Designing a minibinder against an archaeal initiation factor

This site on translation initiation factor 6, from the DPANN group, poses a mixed chemical problem. Its loops and helices set greasy side chains among acidic ones, and a binder must cover the former while accommodating the latter. All structures and binding effects here are computed, and would need checking by experiment.

Target sequence: MAKAMKMDVNGDPNIGLYGIATDKFCLLGKVVPKKHIKKIEQTLGVPVYQIKLYGTDLIGIFAVGNSKCVLIPDIMFDSELEELKKLPIKFVTINTEKTALNNNIVCNDEIAIVSKDYTKDEVKQIKQALGVKVIQTNIAGTNLPGSCTTMTNKGAICNPNASDHEVKKIEKEFGKEIGLGTINLGNNFVSSGLIANSNGFIVGELTSGHEIMRIDESLGFVD

Starting binder, a helical protein of 63 residues: MIELTETERKMVQKMADSMKENADEITDEKYKKMSKALLDMLAAFATRRGHAGMEEAAEELLK

A model of the two together, with the target as the first chain:
């Protein structure tokens, strides 16, 4: 069993809206109570930095990244950009009108899966910034591969409505099987309630024991 | 009809307050992207509740 933690954010079980994690850091919105920070660092095995993006705590909507860098949309305020410069994390601005980057992109240190709605220029920006191979596909009948999938360097879990064709396409490039599961008592958009890296994961408070077991297996903590 | 939760309302208010506070740096081009980002944020809230049509869900949340 990996290190795992349940939480809510002021009663909101959709904790994935408020953060992202890599194997080097975790970024959280400031709305996440400070009393949780030490446990989150222990669970994920990386330092936590609390930030704002676009005036909000919605880090898990607007930002996505890997150990190399964090992508942000071109909508941040100058004061926010100045605060980001203080962090030991490289931020790269992506020029796109599809600004919910975490809905549209999922990645680890080896690959990224991006929405079919991104243009060739946007894909080029993403590939250059993340330094990884990019697969362009929709998932589960949506243009939201990021909302549908949580991926670490160790494993992945995806929306259970993903087709066999979609799953096989991802597995070919990922290099191993991916899991299918839900979060927060049956929510198919697993990234909404999940923050994970290769060391552990955090789930929304409503997530059942059966869902947690599926996540633990899918993220490669169980053989 | 979908109403915003208290947490969602707070996030919309935080964004609105930040836009007001930083109004002098908002160009027409940045405003267009920010308007789309508002819709993307509202659509993400609707997706979390299981609504399929993101554009329709965002429209419902704005009522």
């Amino acid at each position: 069993m990996a290190k795992a933690m349940k939480m809510d954010v002021n009663g909101d079980p959709n904790i994935g809206l408020y953060g992202i994690a890599t194997d080097k850091f975790c970024l959280l919105g400031k709305v996440v109570p400070k009393k949780h920070i030490k446990k989150i660092e222990q669970t994920l095995g990386v330092p936590v930095y609390q930030i704002k993006l676009y005036g909000t705590d919605l880090i898990g909507i607007f930002a996505v990244g890997n150990s190399k860098c964090v992508l942000i949309p071109d909508i941040m305020f100058d004061s926010e950009l100045e605060e980001l410069k203080k962090l030991p994390i490289k931020f790269v601005t992506i020029n796109t009108e599809k600004t919910a980057l975490n809905n549209n992109i999922v990645c680890n240190d080896e690959i990224a899966i991006v929405s079919k709605d991104y243009t060739k220029d946007e894909v080029k920006q993403i590939k250059q910034a993340l330094g990884v191979k990019v697969i362009q596909t929709n998932i589960a009948g949506t243009n939201l591969p990021g909302s549908c999938t949580t991926m670490t360097n160790k494993g992945a879990i995806c929306n259970p409505n993903a087709s066999d064709h979609e799953v096989k396409k991802i597995e070919k490039e990922f290099g191993k099987e991916i899991g299918l599961g839900t979060i927060n008592l049956g929510n198919n958009f697993v990234s909404s309630g999940l923050i994970a890296n290769s060391n552990g994961f955090i789930v929304g408070e409503l997530t059942s024991g059966h869902e947690i077991m599926r996540i633990d297996e899918s993220l490669g903590f169980v053989d | 009809m979908i109403e915003l939760t208290e947490t969602e309302r707070k996030m919309v208010q935080k964004m609105a307050d930040s836009m007001k506070e930083n109004a002098d740096e908002i160009t027409d081009e940045k405003y267009k992207k920010m308007s789309k980002a508002l819709l993307d944020m509202l659509a993400a809230f609707a997706t979390r509740r299981g609504h399929a049509g993101m554009e329709e869900a965002a429209e419902e949340l704005l009522k």

Every swap is made in the binder and judged against the running best, initially the starting design.

Problem. How does aspartate in place of Glu25, in helix 1, fare?

Solution. It is predicted to weaken binding, and no reliable pose emerges. Glu25 rests against the target's Phe77 and Asp78, hydrogen bonding to the Asp78 backbone despite their like charges. Aspartate may be too short to do this.

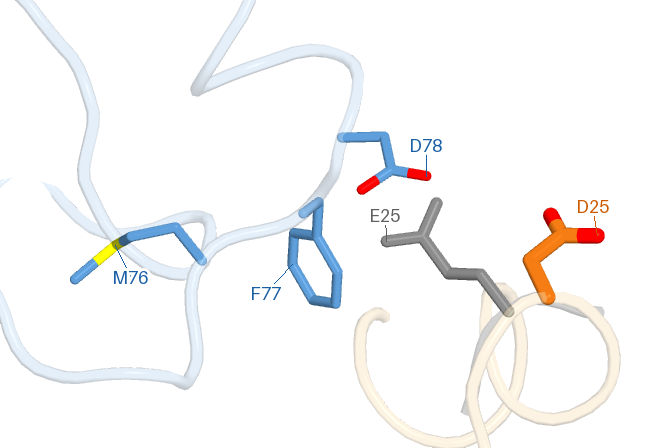
Aspartate in place of Glu25 near the target's Phe77 and Asp78, with the old side chain gray, the new one orange and target residues blue. Each close-up shows one of several predicted models, with close polar atoms joined by dashes; the text goes by what most predictions agree on, which may be fewer bonds.

Problem. What about glutamate in place of Asp40, in helix 2?

Solution. This design outperforms in silico and becomes the running best. Both acids hydrogen bond to the target's Thr99 and to the backbone of Thr99 and Ala100, but glutamate also touches Lys98. Its extra reach probably suits this loop.

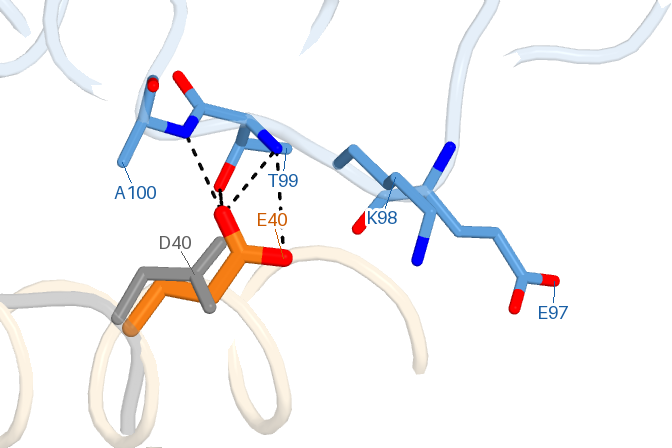
Glutamate in place of Asp40, with the target's Lys98, Thr99 and Ala100.

Problem. What follows from methionine in place of Lys33, in helix 2, with alanine in place of Gly50, in a loop?

Solution. The pair is predicted to be very harmful, leaving the pose uncertain. Lys33 forms a salt bridge with the target's Asp74, which methionine cannot, while Gly50 only grazes the target. Either lost charge or a stiffer loop could be responsible.

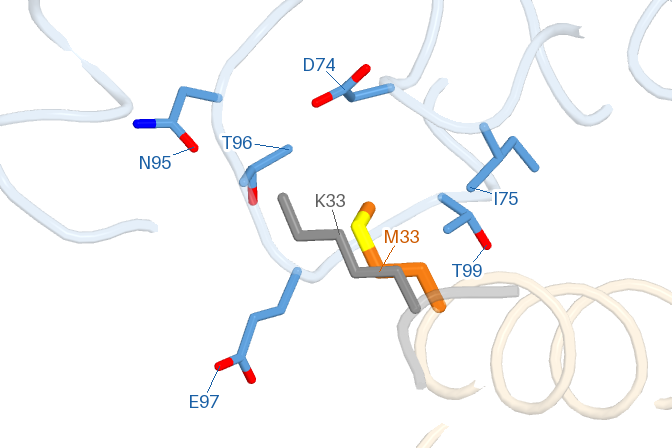
Methionine in place of Lys33, with the target's Asp74, Ile75 and Asn95.

Problem. How does tyrosine in place of Met19, in helix 1, compare?

Solution. It is expected to reduce affinity sharply, with no dependable pose. Met19 only brushes the target's Tyr54 and Phe77, so its contacts do not explain the loss.

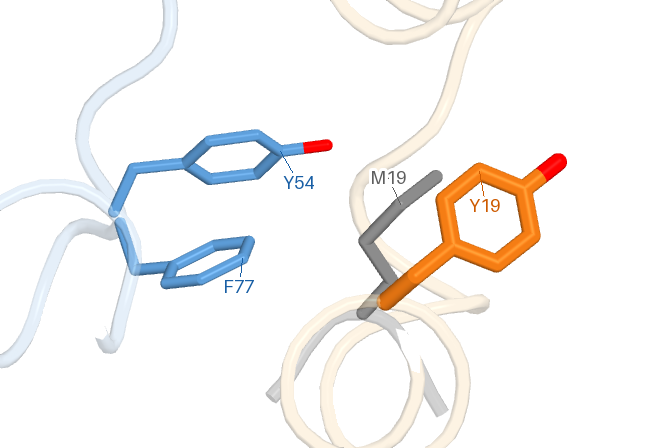
Tyrosine in place of Met19, with the target's Tyr54 and Phe77.

Problem. What does arginine in place of Glu25 do?

Solution. It is predicted to impair binding severely, and the pose is again unresolved. A positive charge near the target's Asp78 looks attractive, but both replacements suggest that glutamate's particular reach and backbone hydrogen bond matter more.

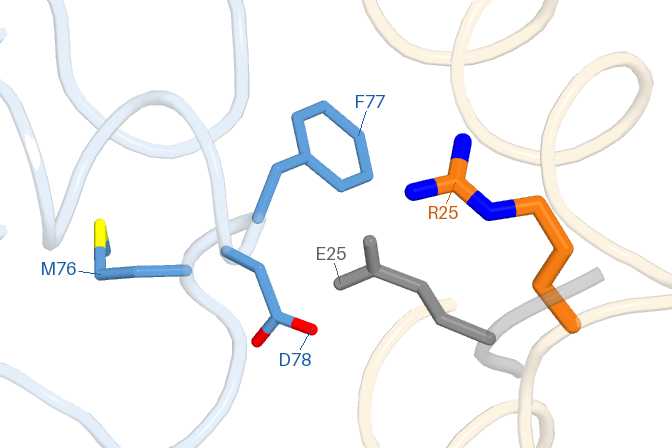
Arginine in place of Glu25, with the target's Met76, Phe77 and Asp78.

Problem. What is the effect of glutamine in place of Met11, in helix 1?

Solution. The swap is predicted to strengthen binding and joins Glu40 in the running best. Methionine lies against the target's Val31, Thr56, Asp57 and Leu58. Glutamine keeps the last two, reaches Tyr18, and hydrogen bonds to both the side chain and backbone of Asp57. Those bonds plausibly outweigh the lost packing.

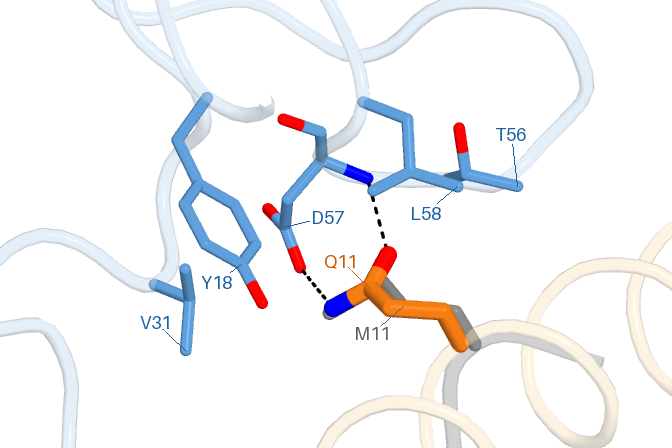
Glutamine in place of Met11, with the target's Tyr18, Asp57 and Leu58.

Problem. How does arginine in place of Ala37, in helix 2, fare?

Solution. It underperforms badly in silico. Alanine sits against the target's Tyr54 and Thr99. Arginine gains a salt bridge with Glu97 but loses Tyr54, suggesting that this spot suits a small side chain.

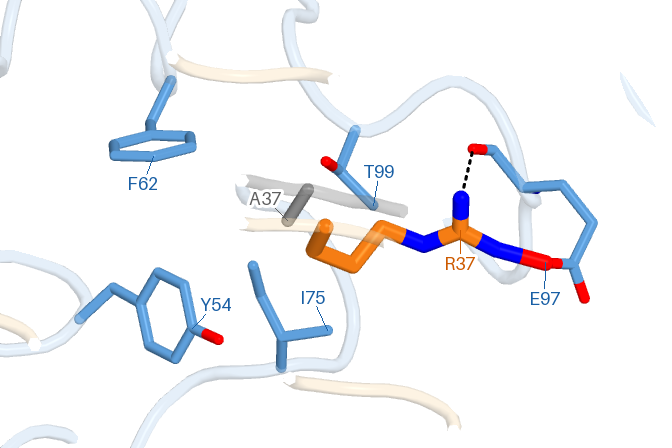
Arginine in place of Ala37, with the target's Tyr54, Glu97 and Thr99.

Problem. What if tyrosine in place of Met19 comes with glutamine in place of Arg49, in helix 2?

Solution. Together they are predicted to be harmful. Tyrosine, like methionine, hardly meets the target, and glutamine loses Arg49's faint contact with the target's Asn14 and Asn187. The binder's Arg48 also loses hydrogen bonds. Tyrosine is suspect from its earlier showing, but glutamine's share is unknown.

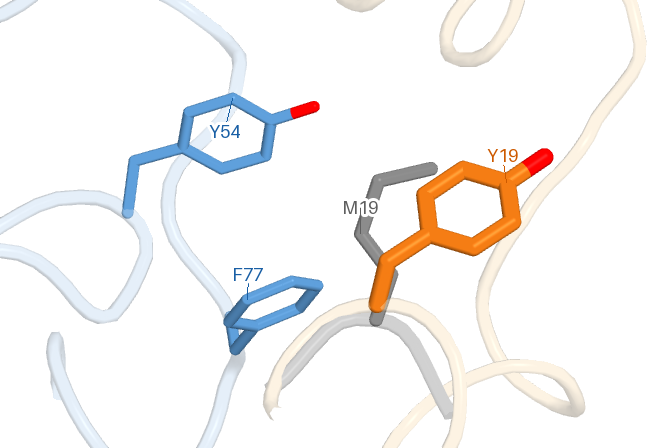
Tyrosine in place of Met19, beside the target's Tyr54 and Phe77.

Problem. What comes of phenylalanine in place of Met15, in helix 1, with leucine in place of Arg48, in helix 2?

Solution. The pair is expected to enhance affinity, and both swaps enter the running best. Phenylalanine keeps methionine's contacts with the target's Tyr54 and Thr56. Leucine gives up arginine's hydrogen bonds, including those to the target's Asn102 and Asn103, but still meets Leu17 and Ser192 and adds Asn14. Better nonpolar packing may be the reason, though neither swap can be credited alone.

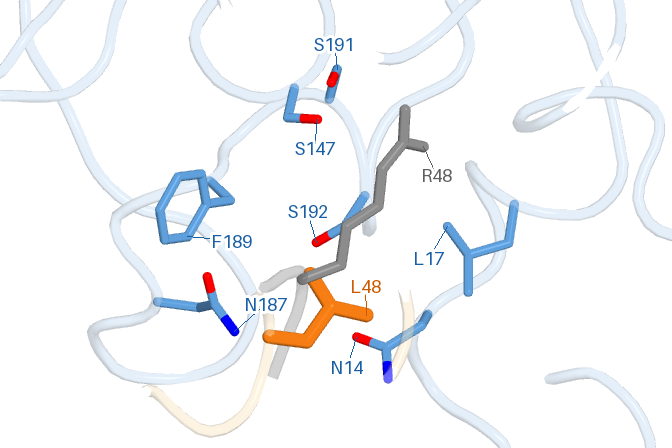
Leucine in place of Arg48, with the target's Asn14, Leu17 and Ser192.

Problem. How does tryptophan in place of Gln11 compare?

Solution. It is predicted to weaken binding greatly. Tryptophan touches more of the target and hydrogen bonds to its Tyr18, but forfeits the bonds to Asp57. Methionine also lacks them, which supports their importance.

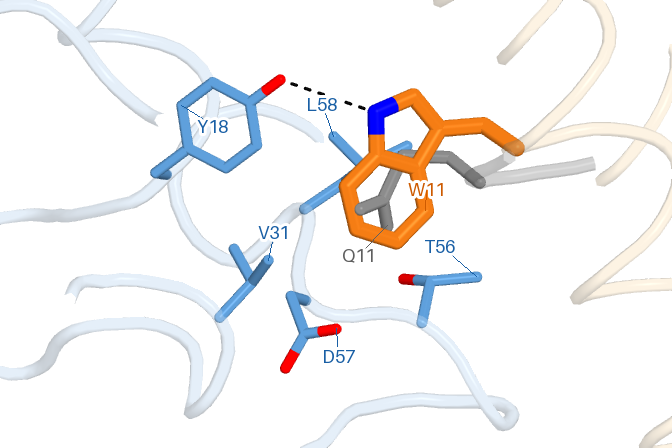
Tryptophan in place of Gln11, with the target's Tyr18, Val31 and Asp57.

Problem. What about alanine in place of Ser18, in helix 1, with leucine in place of Ala46, in helix 2?

Solution. The pair is predicted to be harmless, with no clear gain, so the running best stands. Alanine meets the target's Phe77 as serine does, and neither residue at position 46 makes lasting contact.

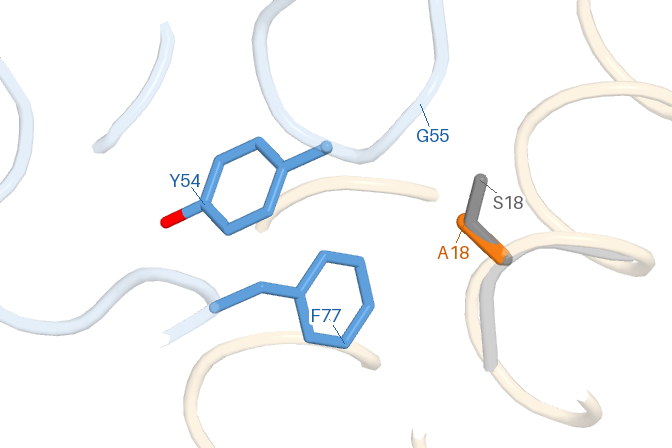
Alanine in place of Ser18, with the target's Tyr54, Gly55 and Phe77.

Problem. What does proline in place of Arg49 do?

Solution. It is predicted to impair binding. Arg49 now has no stable contact, whereas proline touches the target's Asn187. However, the binder's neighbouring Leu48 loses the target's Ser192, perhaps because proline distorts the helix.

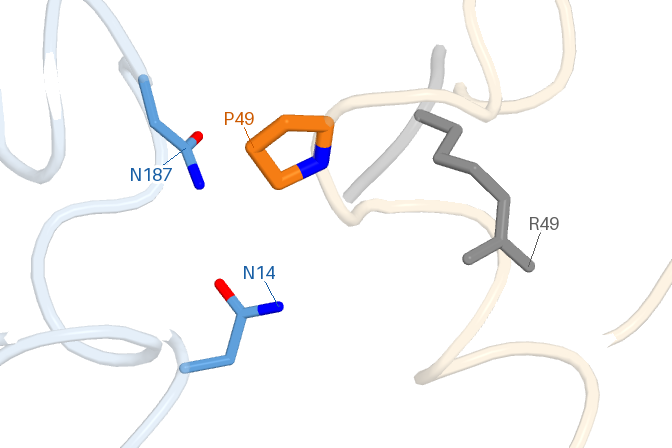
Proline in place of Arg49, with the target's Asn14 and Asn187.

Problem. How does arginine in place of Lys33 fare?

Solution. It performs about equally in silico and is not adopted. Both residues form a salt bridge with the target's Asp74 and hydrogen bond to its Thr96 backbone, so either positive side chain seems to serve.

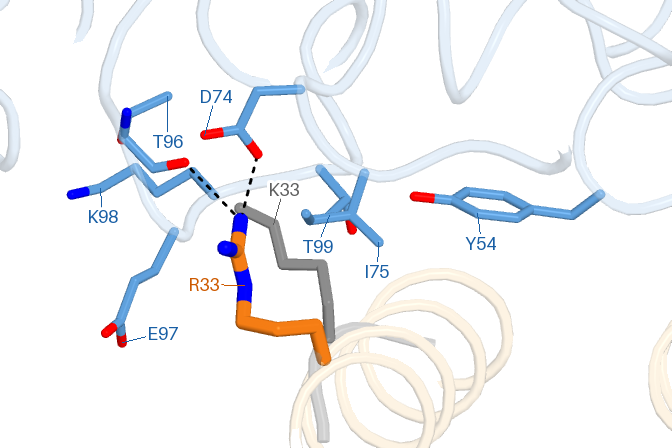
Arginine in place of Lys33, with the target's Asp74, Ile75 and Thr96.

Problem. What is the effect of phenylalanine in place of Leu48?

Solution. Predicted affinity is essentially unchanged, and leucine stays. The ring keeps the target's Leu17 and Ser192 while trading Asn14 for Ser147 and Phe189. This patch apparently accepts either hydrophobic shape.

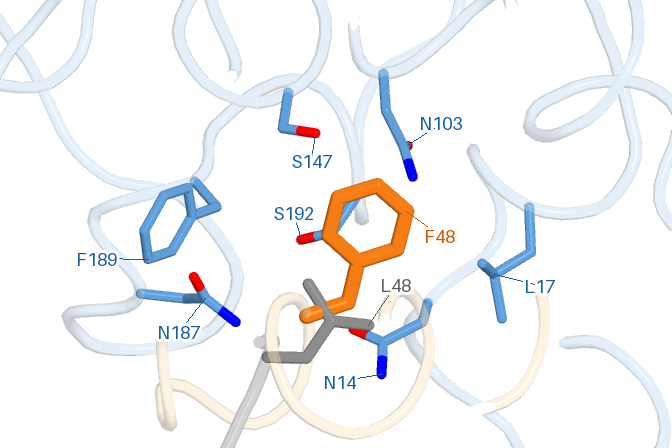
Phenylalanine in place of Leu48, with the target's Leu17, Phe189 and Ser192.

Problem. What does alanine in place of Ser18 do alone?

Solution. It is predicted to be harmless but no better, and serine stays. Contact with the target's Phe77 persists, so the hydroxyl seems dispensable. By inference, the earlier leucine at position 46 is neutral too.

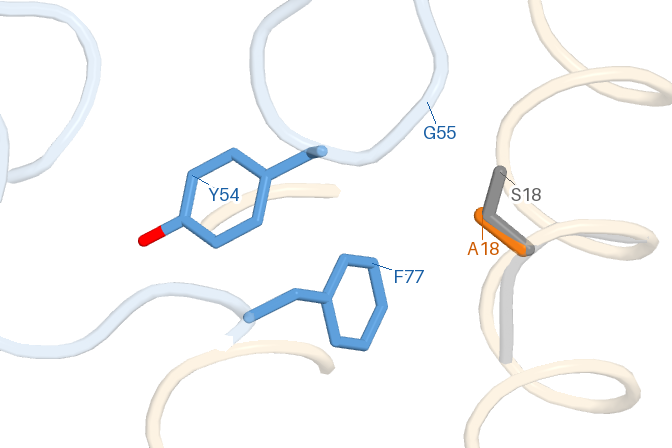
Alanine in place of Ser18, near the target's Phe77.

Problem. What follows from lysine in place of Thr7, in helix 1, with methionine in place of Phe15?

Solution. This design underperforms in silico. Threonine touches the target's Asp12, whereas lysine hydrogen bonds to its Asn10 backbone. Methionine keeps the ring's partners, the target's Tyr54 and Thr56. The result fits a preference for phenylalanine, but lysine could equally be the cause.

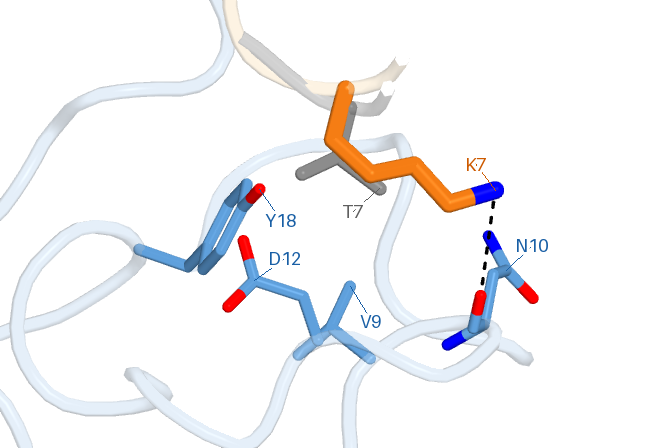
Lysine in place of Thr7, with the target's Asn10 and Asp12.

Problem. How does arginine in place of Glu40 compare?

Solution. It is expected to reduce affinity substantially. Arginine bonds to the target's Glu97 backbone and touches Lys98, but loses the hydrogen bonds to Thr99 and Ala100. That loop probably needs an acceptor, which both acids supply and arginine does not.

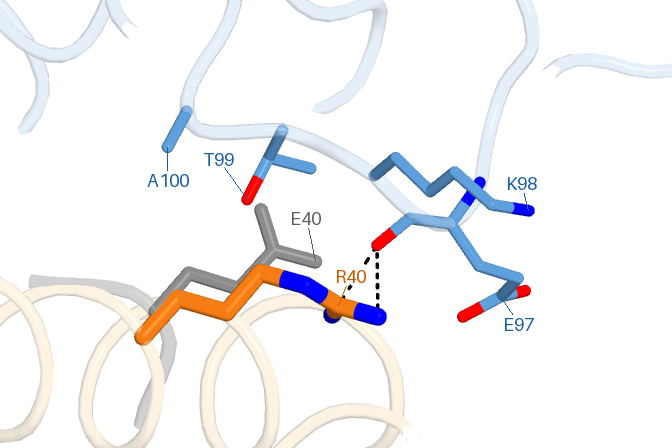
Arginine in place of Glu40, with the target's Glu97, Thr99 and Ala100.

The best design overall carries Gln11, Phe15, Glu40 and Leu48. It is predicted to bind far better than the starting design, with a confidently modelled interface.

Final sequence: MIELTETERKQVQKFADSMKENADEITDEKYKKMSKALLEMLAAFATLRGHAGMEEAAEELLK

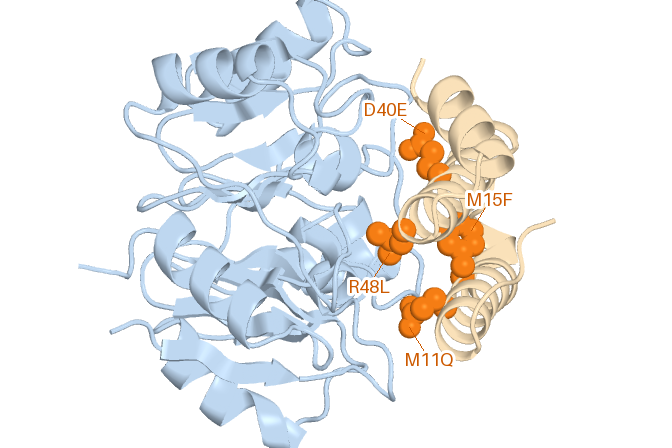
The final complex, with the target pale blue, the binder pale orange and side chains that differ from the start as orange spheres.

The predictions favor well-placed polar anchors on the binder: glutamine at 11 for the target's Asp57, glutamate at 25 for its Asp78 backbone, and glutamate at 40 for its Thr99 and Ala100. Lysine or arginine at 33 suits the target's Asp74.

Around these anchors, they favor nonpolar packing. The binder's Phe15 and Met34 cover the target's Tyr54, while Met41 and Phe45 cover its Leu58, although positions 34, 41 and 45 are untested. Leucine or phenylalanine at 48 suits the target's Leu17, with the original gain shared between positions 15 and 48. Small residues fit at 18 and 37.

The predictions argue against tryptophan at 11, tyrosine at 19, aspartate at 25, proline at 49, and arginine at 25, 37 or 40. On this acidic surface, an added positive charge appears to be a poor trade for an existing close fit or backbone hydrogen bond.